# Nanobody mutations against a phage single-stranded DNA-binding protein

A phenylalanine on one of the target's helices marked the binding site, which extended across neighbouring strands and loops. The target was a single-stranded DNA-binding protein, or possibly one domain of it, from an unclassified Caudoviricetes phage. All structures and changes in binding described here were computed, and none was measured.

Target sequence: MSTEITTSTAANPLAGMSATNGIFTTVKGDDFETKAKIFNAVNDAKPVSDLGGKPFEIADLVIESTEFVNEKTGEIEPAVRTIFITPSGDAYQAFSGPIFNAAKRILTLLGEPSQWPAPLKVRVTEEGSGKNRFYKLTLV

Starting nanobody (VHH) sequence: EVQLVESGGGQVETGGSLRLSCQASGSIEDLETLAWFRQRPGKEREFVATIIVFINLPTYGSSVKGRFTISRDNAKSTVYLQMNSLKPEDTAVYYCYAKDEDTPSWGQGTQVTVSS

Predicted starting complex, target first:
């Protein structure tokens, strides 16, 4: 028998991670330094495509609920922004559904970053051609 | 693509409540985003509420925050919008929305009319 899910009653494999004001993060702590780290990641994140397929390490994640204008309809639609924070504090982001799904699989299979033996080494490549292009995140 | 069918619309007095339902054709627990939009008379369609499903993160439009609640029942593949303290300006066609891997799906809408 299933029940209606609310924020406080959801069966969430990520219990213990924080979410507030449309931002969910694996970064631990509630102090000013931690909030500043999240603020910088959200504001300064560069497109993950700027790495051109070069490997990078993930120390933490931020997932942001935001919006974009759909070019076909002109309407504002909800969007999920996935932000990867490196050990050095640099941030890389994508709006790609496949990248968000990869982040989901990482957290589901490997747990939160505090459970990882080391920052997770990954790369993001663009696959396919023409209208069938998509981003793929792989572990290295 | 997920097919979405809304229900639960109707007429209600100012200050009343309604609960909208949206039945999805398949599983909703692995989707990226679930949302409700509305189109008020003479206006463009606007965002009402959304959930990023995996992290169960809801957000709301400023005009409905505190009055509306988005929720879901995964086993029934159903999304809900609980609308409390309704006002005449909430009169609109309400649309269910789902998105998976950058593919959006829209319902056909259900009319909500709030009388004074």
């Amino acid at each position: 028998m299933s029940t209606e899910i609310t924020t406080s009653t959801a069966a969430n494999p990520l219990a213990g991670m924080s979410a507030t004001n449309g931002i969910f993060t694996t970064v631990k702590g509630d102090d000013f330094e931690t909030k500043a780290k999240i603020f910088n990641a959200v504001n300064d994140a560069k497109p993950v495509s700027d790495l051109g397929g070069k490997p990078f390490e993930i120390a933490d994640l931020v997932i942001e609920s935001t919006e974009f204008v759909n070019e076909k309809t002109g309407e504002i639609e909800p969007a999920v922004r996935t932000i990867f924070i490196t050990p050095s504090g640099d941030a890389y982001q994508a709006f790609s559904g496949p990248i968000f799904n990869a982040a989901k699989r990482i957290l589901t299979l490997l747990g939160e970053p505090s459970q990882w033996p080391a920052p997770l080494k990954v790369r993001v490549t663009e696959e396919g051609s023409g209208k069938n292009r998509f981003y793929k995140l792989t572990l290295v | 693509e997920v097919q979405l069918v809304e229900s639960g619309g109707g007429q209600v007095e100012t200050g009343g409540s309604l609960r909208l339902s949206c039945q999805a054709s398949g599983s909703i627990e692995d989707l990226e985003t679930l949302a409700w939009f509305r189109q008020r008379p003479g206006k463009e369609r606007e965002f009402v509420a959304t959930i990023i499903v995996f992290i169960n993160l809801p957000t709301y439009g400023s005009s409905v925050k505190g009055r509306f609640t988005i929720s879901r029942d995964n086993a029934k593949s159903t999304v809900y919008l609980q609308m409390n303290s309704l006002k005449p300006e909430d009169t609109a066609v309400y649309y269910c929305y789902a998105k998976d891997e950058d593919t959006p799906s829209w319902g056909q809408g259900t009319q909500v009319t709030v009388s004074s």

Residues are numbered sequentially along each chain, without an antibody numbering scheme. The starting nanobody was the first running best, and each candidate was made from, and compared with, the running best of the time.

## Serine at 56, glycine at 57

With serine in place of Asn56 and glycine in place of Leu57, both in CDR2, predicted affinity fell sharply. Asn56 had hydrogen-bonded to the backbone of target Thr6, and Leu57 had rested on target Gly22 and Ile23. Both side chains became shorter, and no reliable pose emerged to show which change mattered.

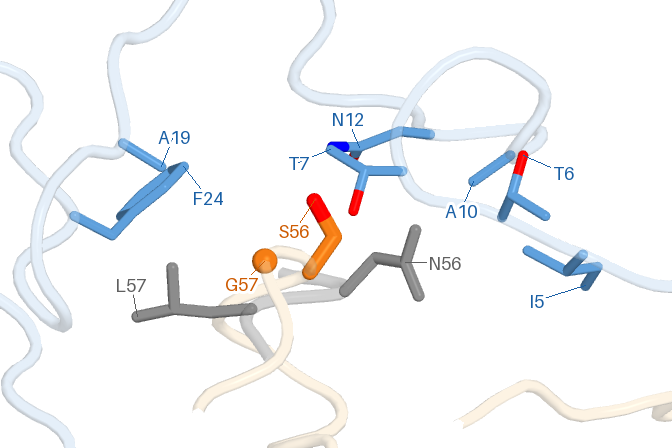
Ser56 and Gly57 laid onto the earlier pose near target Thr6, Ala19 and Phe24, with old side chains gray, new ones orange and target residues blue. Only one of the repeated predictions is pictured each time, with dashes for its possible hydrogen bonds; the text follows the consensus of the predictions, so the two can differ.

## Glutamate at 54, valine at 101

Glutamate in place of Phe54 (CDR2), together with valine in place of Glu101 (CDR3), ranked far lower. Phe54 had lain against target Leu14, Lys104 and Leu107, while Glu101 had hydrogen-bonded to target Asn101. The binding geometry was uncertain, but the pair put a charge at a largely nonpolar patch and removed a hydrogen-bonding group.

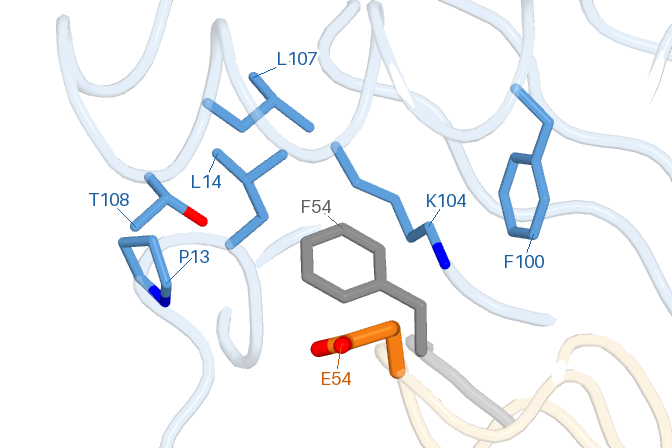
Glu54 near target Leu14, Lys104 and Leu107.

## Aspartate at 54

Aspartate in place of Phe54, this time alone, was predicted to bind much worse. It yielded no dependable pose. Although target Lys104 offered an opposite charge, a short carboxylate probably could not replace a ring that covered two leucines.

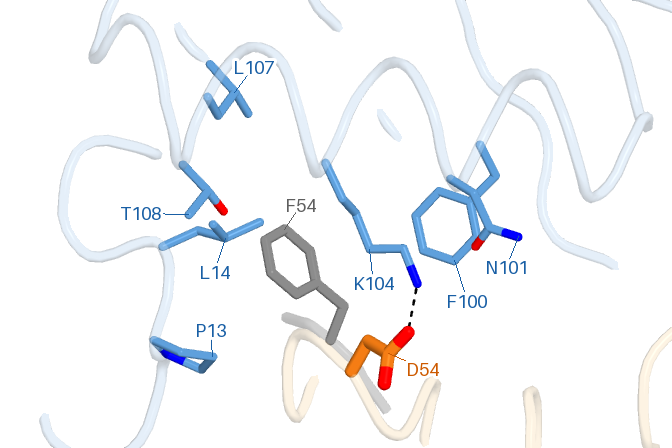
Aspartate at 54 beside target Leu14, Lys104 and Leu107.

## Lysine at 101

The candidate with lysine in place of Glu101 was expected to be a far weaker binder. It could not be placed on the target with confidence. A long, positive side chain may have fitted poorly where glutamate had packed against and hydrogen-bonded to target Asn101.

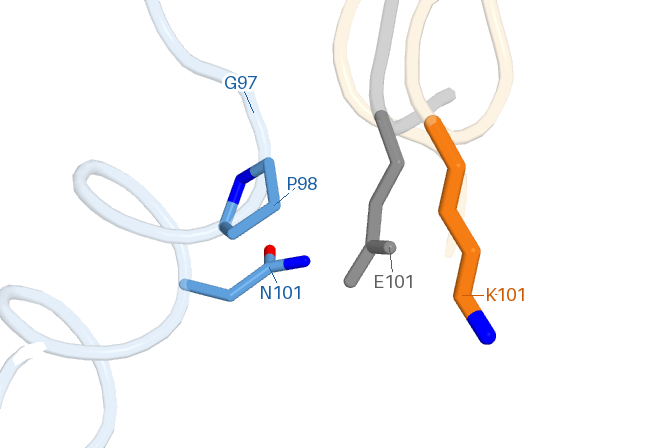
Lys101 with target Gly97, Pro98 and Asn101.

## Tyrosine at 30, asparagine at 101

Tyrosine in place of Asp30 (CDR1) and asparagine in place of Glu101 lowered predicted affinity. Tyr30 only grazed target Lys104, as aspartate had. The binder's Asn101 kept the hydrogen bond to target Asn101 and added packing on target Pro98. Elsewhere, framework residues Arg19 and Ser71 lost their bonds to target Glu4, and Arg72 its backbone bond to target Ile5. Neither mutation could be singled out as the cause.

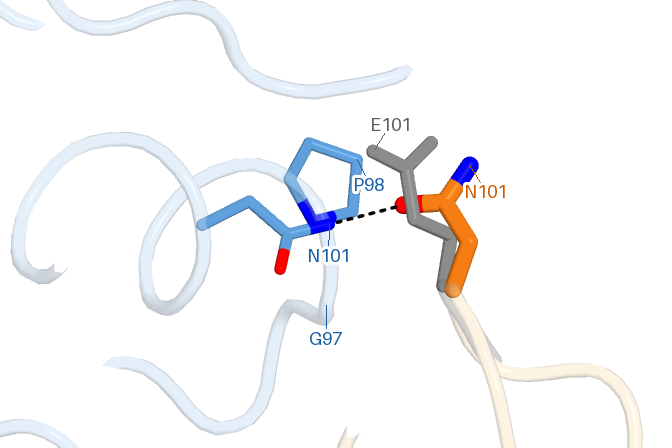
Asparagine at 101 facing target Gly97, Pro98 and Asn101.

## Phenylalanine at 57, isoleucine at 99

A candidate carrying phenylalanine in place of Leu57 and isoleucine in place of Lys99 (CDR3) ranked much lower. No trustworthy complex was obtained. The ring may have been too bulky beside target Gly22 and Ile23, or losing the lysine that had hydrogen-bonded to the backbone of target Pro78 may have mattered.

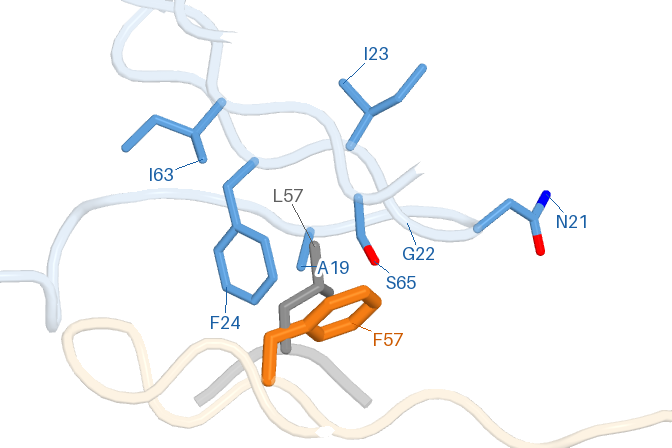
Phe57 near target Gly22, Ile23 and Phe24.

## Proline at 35

Predicted affinity dropped steeply with proline in place of Ala35, at the end of CDR1. The alanine had hardly reached target Pro78, so contacts did not explain the result, and the new pose was unresolved. Proline lacks a backbone NH and may have disturbed the nanobody's own strand.

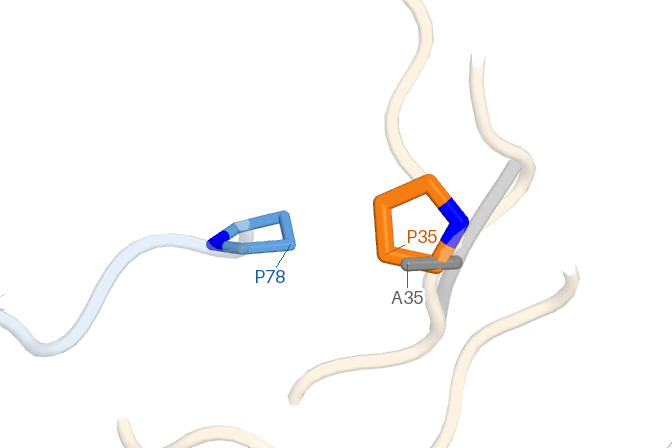
Pro35 and target Pro78.

## Methionine at 32, leucine at 54

Methionine in place of Glu32 (CDR1), combined with leucine in place of Phe54, was predicted to bind far worse. Glu32 had leaned on target Val80 and Phe100, and no convincing pose was found without it and the phenylalanine. Leucine kept position 54 nonpolar but may have covered too little surface, although the methionine could equally have been responsible.

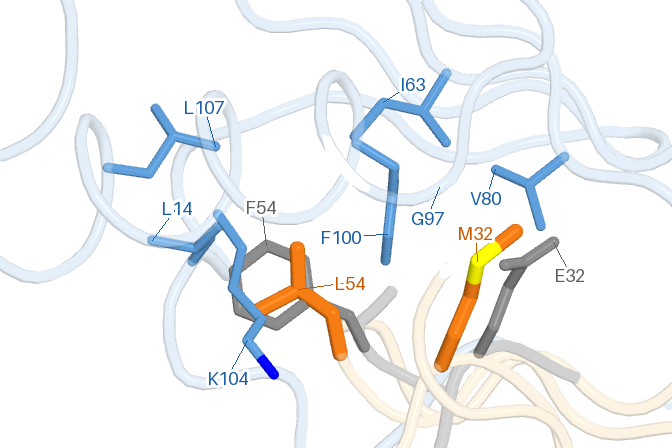
Met32 and Leu54 among target Val80, Phe100, Lys104 and Leu107.

## Glutamine at 55

Glutamine in place of Ile55 (CDR2) made for a much weaker expected binder. Isoleucine had sat against target Phe24 and Ile63. The variant's pose was uncertain, but those hydrocarbon side chains would offer an amide no hydrogen-bond partner.

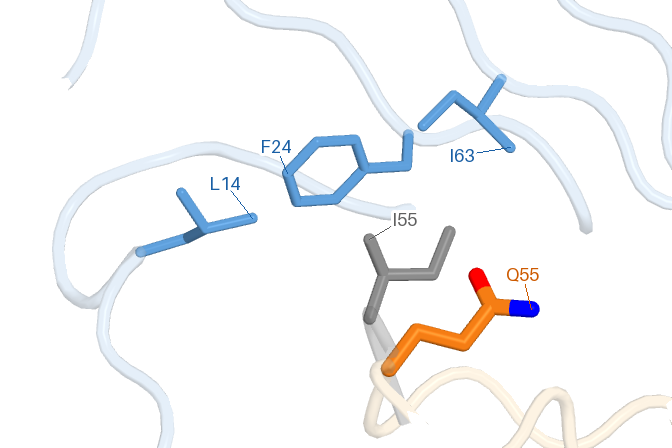
Gln55 laid onto the earlier pose beside target Leu14, Phe24 and Ile63.

## Aspartate at 56, arginine at 99

Aspartate in place of Asn56 and arginine in place of Lys99 left predicted affinity about level, and the starting design remained the running best. Position 56 lost its hydrogen bond to target Thr6. Position 99 traded its bond to the target Pro78 backbone for a salt bridge with target Glu77 and packing on target Phe68, so gains and losses may have cancelled. The framework bonds from Arg19, Ser71 and Arg72 disappeared again, suggesting that their loss need not be costly.

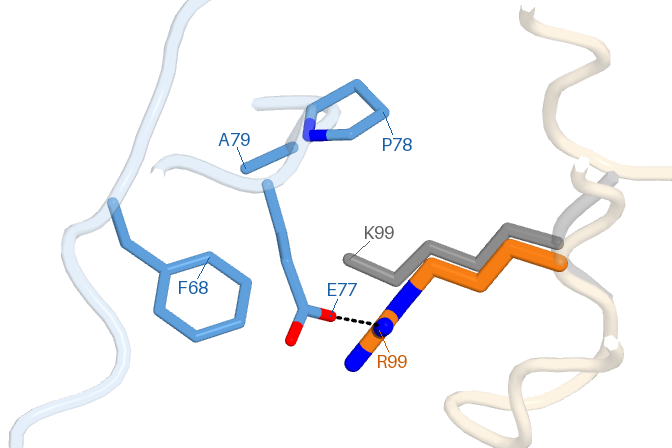
Arg99 with target Phe68, Glu77 and Pro78.

## Valine at 55

Valine in place of Ile55 was predicted to bind better and became the running best. One carbon smaller, it still packed on target Phe24 but no longer on Ile63, and framework Asp73 lost a hydrogen bond to target Ser2. These losses did not explain the gain. A compact, nonpolar side chain may simply have fitted more easily.

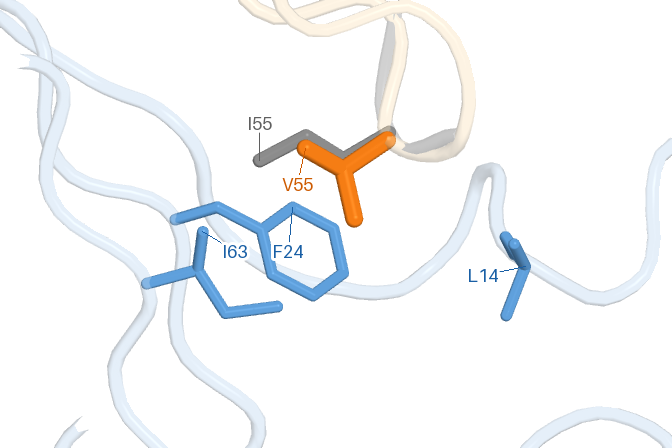
Val55 near target Leu14, Phe24 and Ile63.

## Leucine at 55, histidine at 57

With leucine in place of Val55 and histidine in place of Leu57, the candidate ranked far lower. Leu55 reached both target Phe24 and Ile63, but His57 left target Gly22 and Ile23 and merely brushed Ala19. The pose shifted, Phe54 gained packing on target Phe100, and binder Thr59 lost its hydrogen bond to target Ser65. The added packing apparently did not compensate for the losses around 57 and 59, though neither mutation was tested alone.

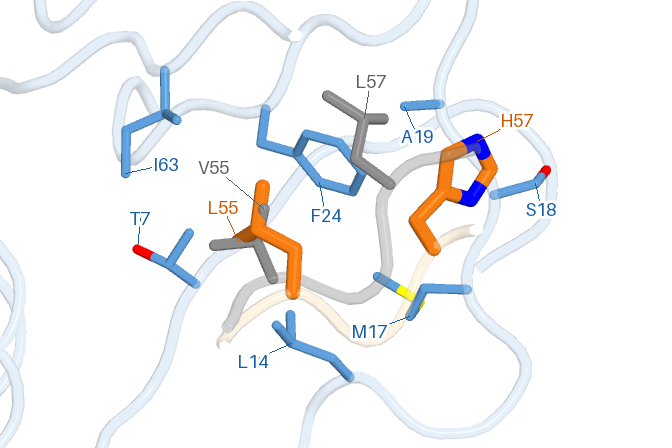
Leu55 and His57 near target Ala19, Phe24 and Ile63.

## Asparagine at 33 and 101

Predicted affinity rose with asparagine in place of Thr33 (CDR1) and asparagine in place of Glu101, and both were carried forward. The nanobody shifted, moving position 33 from target Pro78 to Val80, while binder Thr50 took up packing on Pro78. Glu32 moved from target Val80 to Gly97. Position 101 gave up its hydrogen bond and only skimmed target Gly97, Pro98 and Asn101. The new seating may have been the benefit. Asparagine at 101 had also appeared in a lower-ranked pair, so its own contribution stayed unclear.

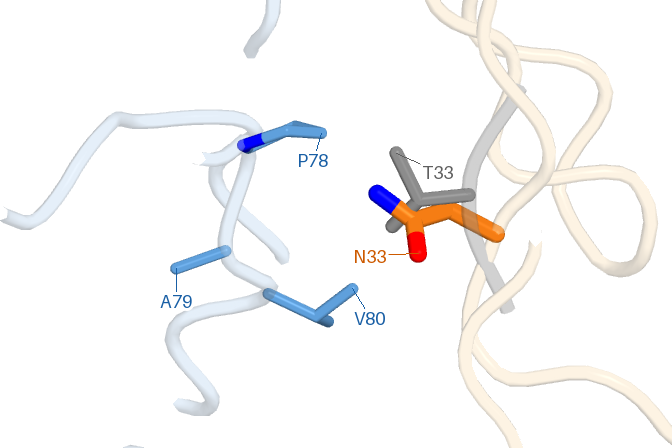
Asn33 beside target Pro78, Ala79 and Val80.

## Aspartate at 32, valine at 34

Aspartate in place of Glu32 and valine in place of Leu34 (CDR1) gave a stronger expected binder, which took over as the running best. Glutamate had packed on target Gly97 and Phe100, whereas aspartate made only glancing contact with these, Val80 and Asn101. Position 34 had no lasting target contact before or after. The binder's Asn101 gained packing on target Pro98, and its Tyr97 lost packing on target Pro78. The contacts gave no clear reason, but smaller side chains may have let CDR1 settle.

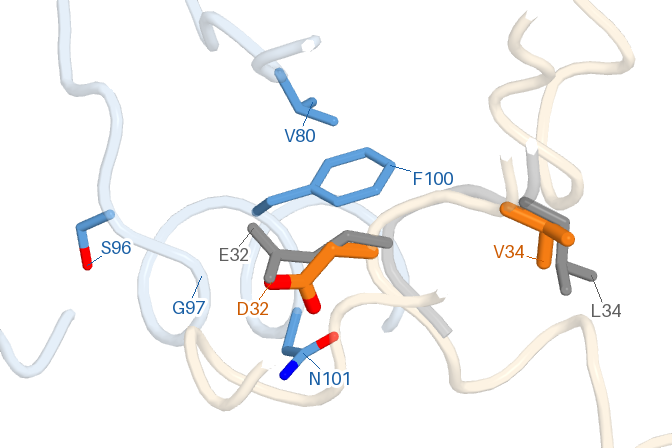
Asp32 and Val34, with target Val80, Gly97, Phe100 and Asn101.

## Leucine at 52, isoleucine at 97

Leucine in place of Ile52 (CDR2) and isoleucine in place of Tyr97 (CDR3) were together predicted to bind much worse. Position 52 kept target Ser65 and Val80 but lost Phe100, and position 97 lost its faint contact with target Pro78. The backbone of binder Asp30 no longer bonded to target Lys104. Binder Phe37 gained packing on target Ile76 and Glu77, and Leu57 on target Phe24, but these apparently did not offset the looser hold on the helix.

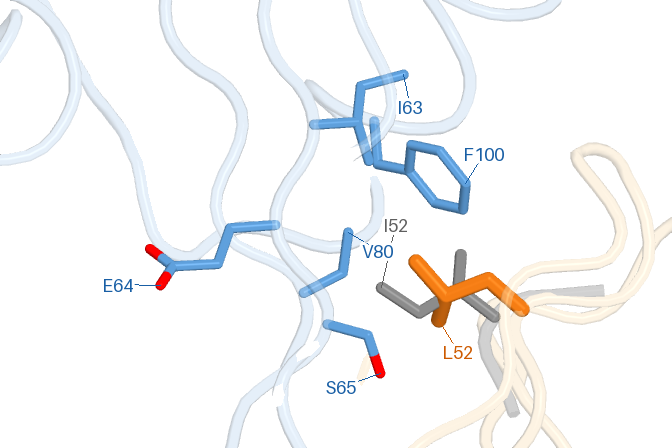
Leu52 near target Ser65, Val80 and Phe100.

## The final design

The best design overall combined Asp32, Asn33, Val34, Val55 and Asn101. It ranked far higher than the start, and its interface was modelled with confidence.

Final sequence: EVQLVESGGGQVETGGSLRLSCQASGSIEDLDNVAWFRQRPGKEREFVATIIVFVNLPTYGSSVKGRFTISRDNAKSTVYLQMNSLKPEDTAVYYCYAKDNDTPSWGQGTQVTVSS

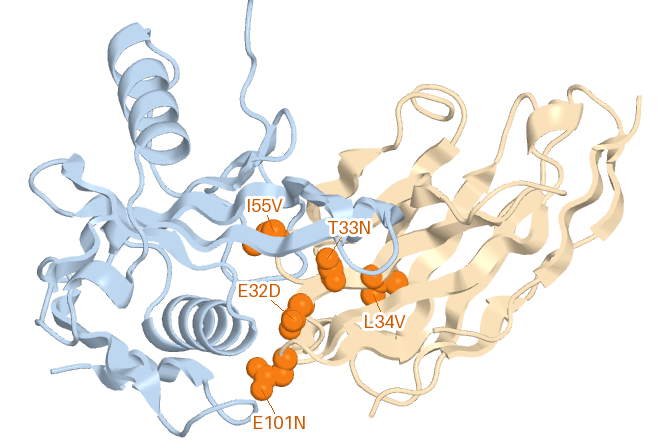
The final complex, with the target pale blue, the binder pale orange and side chains that differ from the start as orange spheres.

## What the predictions favored

The predictions favored a nonpolar CDR2, with Ile52 on target Ser65, Val80 and Phe100, Phe54 on target Lys104 and Leu107, a compact valine at 55 on target Phe24, and Leu57 on target Gly22 and Ile23. Binder Phe37, Phe47 and Thr50 covered target Pro78, and Asn33 lay on target Val80.

Polar contacts completed the modelled interface. The backbone of binder residues 29 to 31 hydrogen-bonded to target Lys104, Thr59 to target Ser65, Asp102 to the backbone of target Gly97, and the binder's Asn101 to target Asn101. Framework Arg45 formed a salt bridge with target Glu75. Shorter side chains at 32 and 34 were favored as a pair.

The clearest things to avoid, each predicted to weaken binding greatly on its own, were aspartate at 54, glutamine at 55, lysine at 101 and proline at 35. Every candidate that replaced Ile52 or Leu57 also ranked far lower, although each carried a second mutation.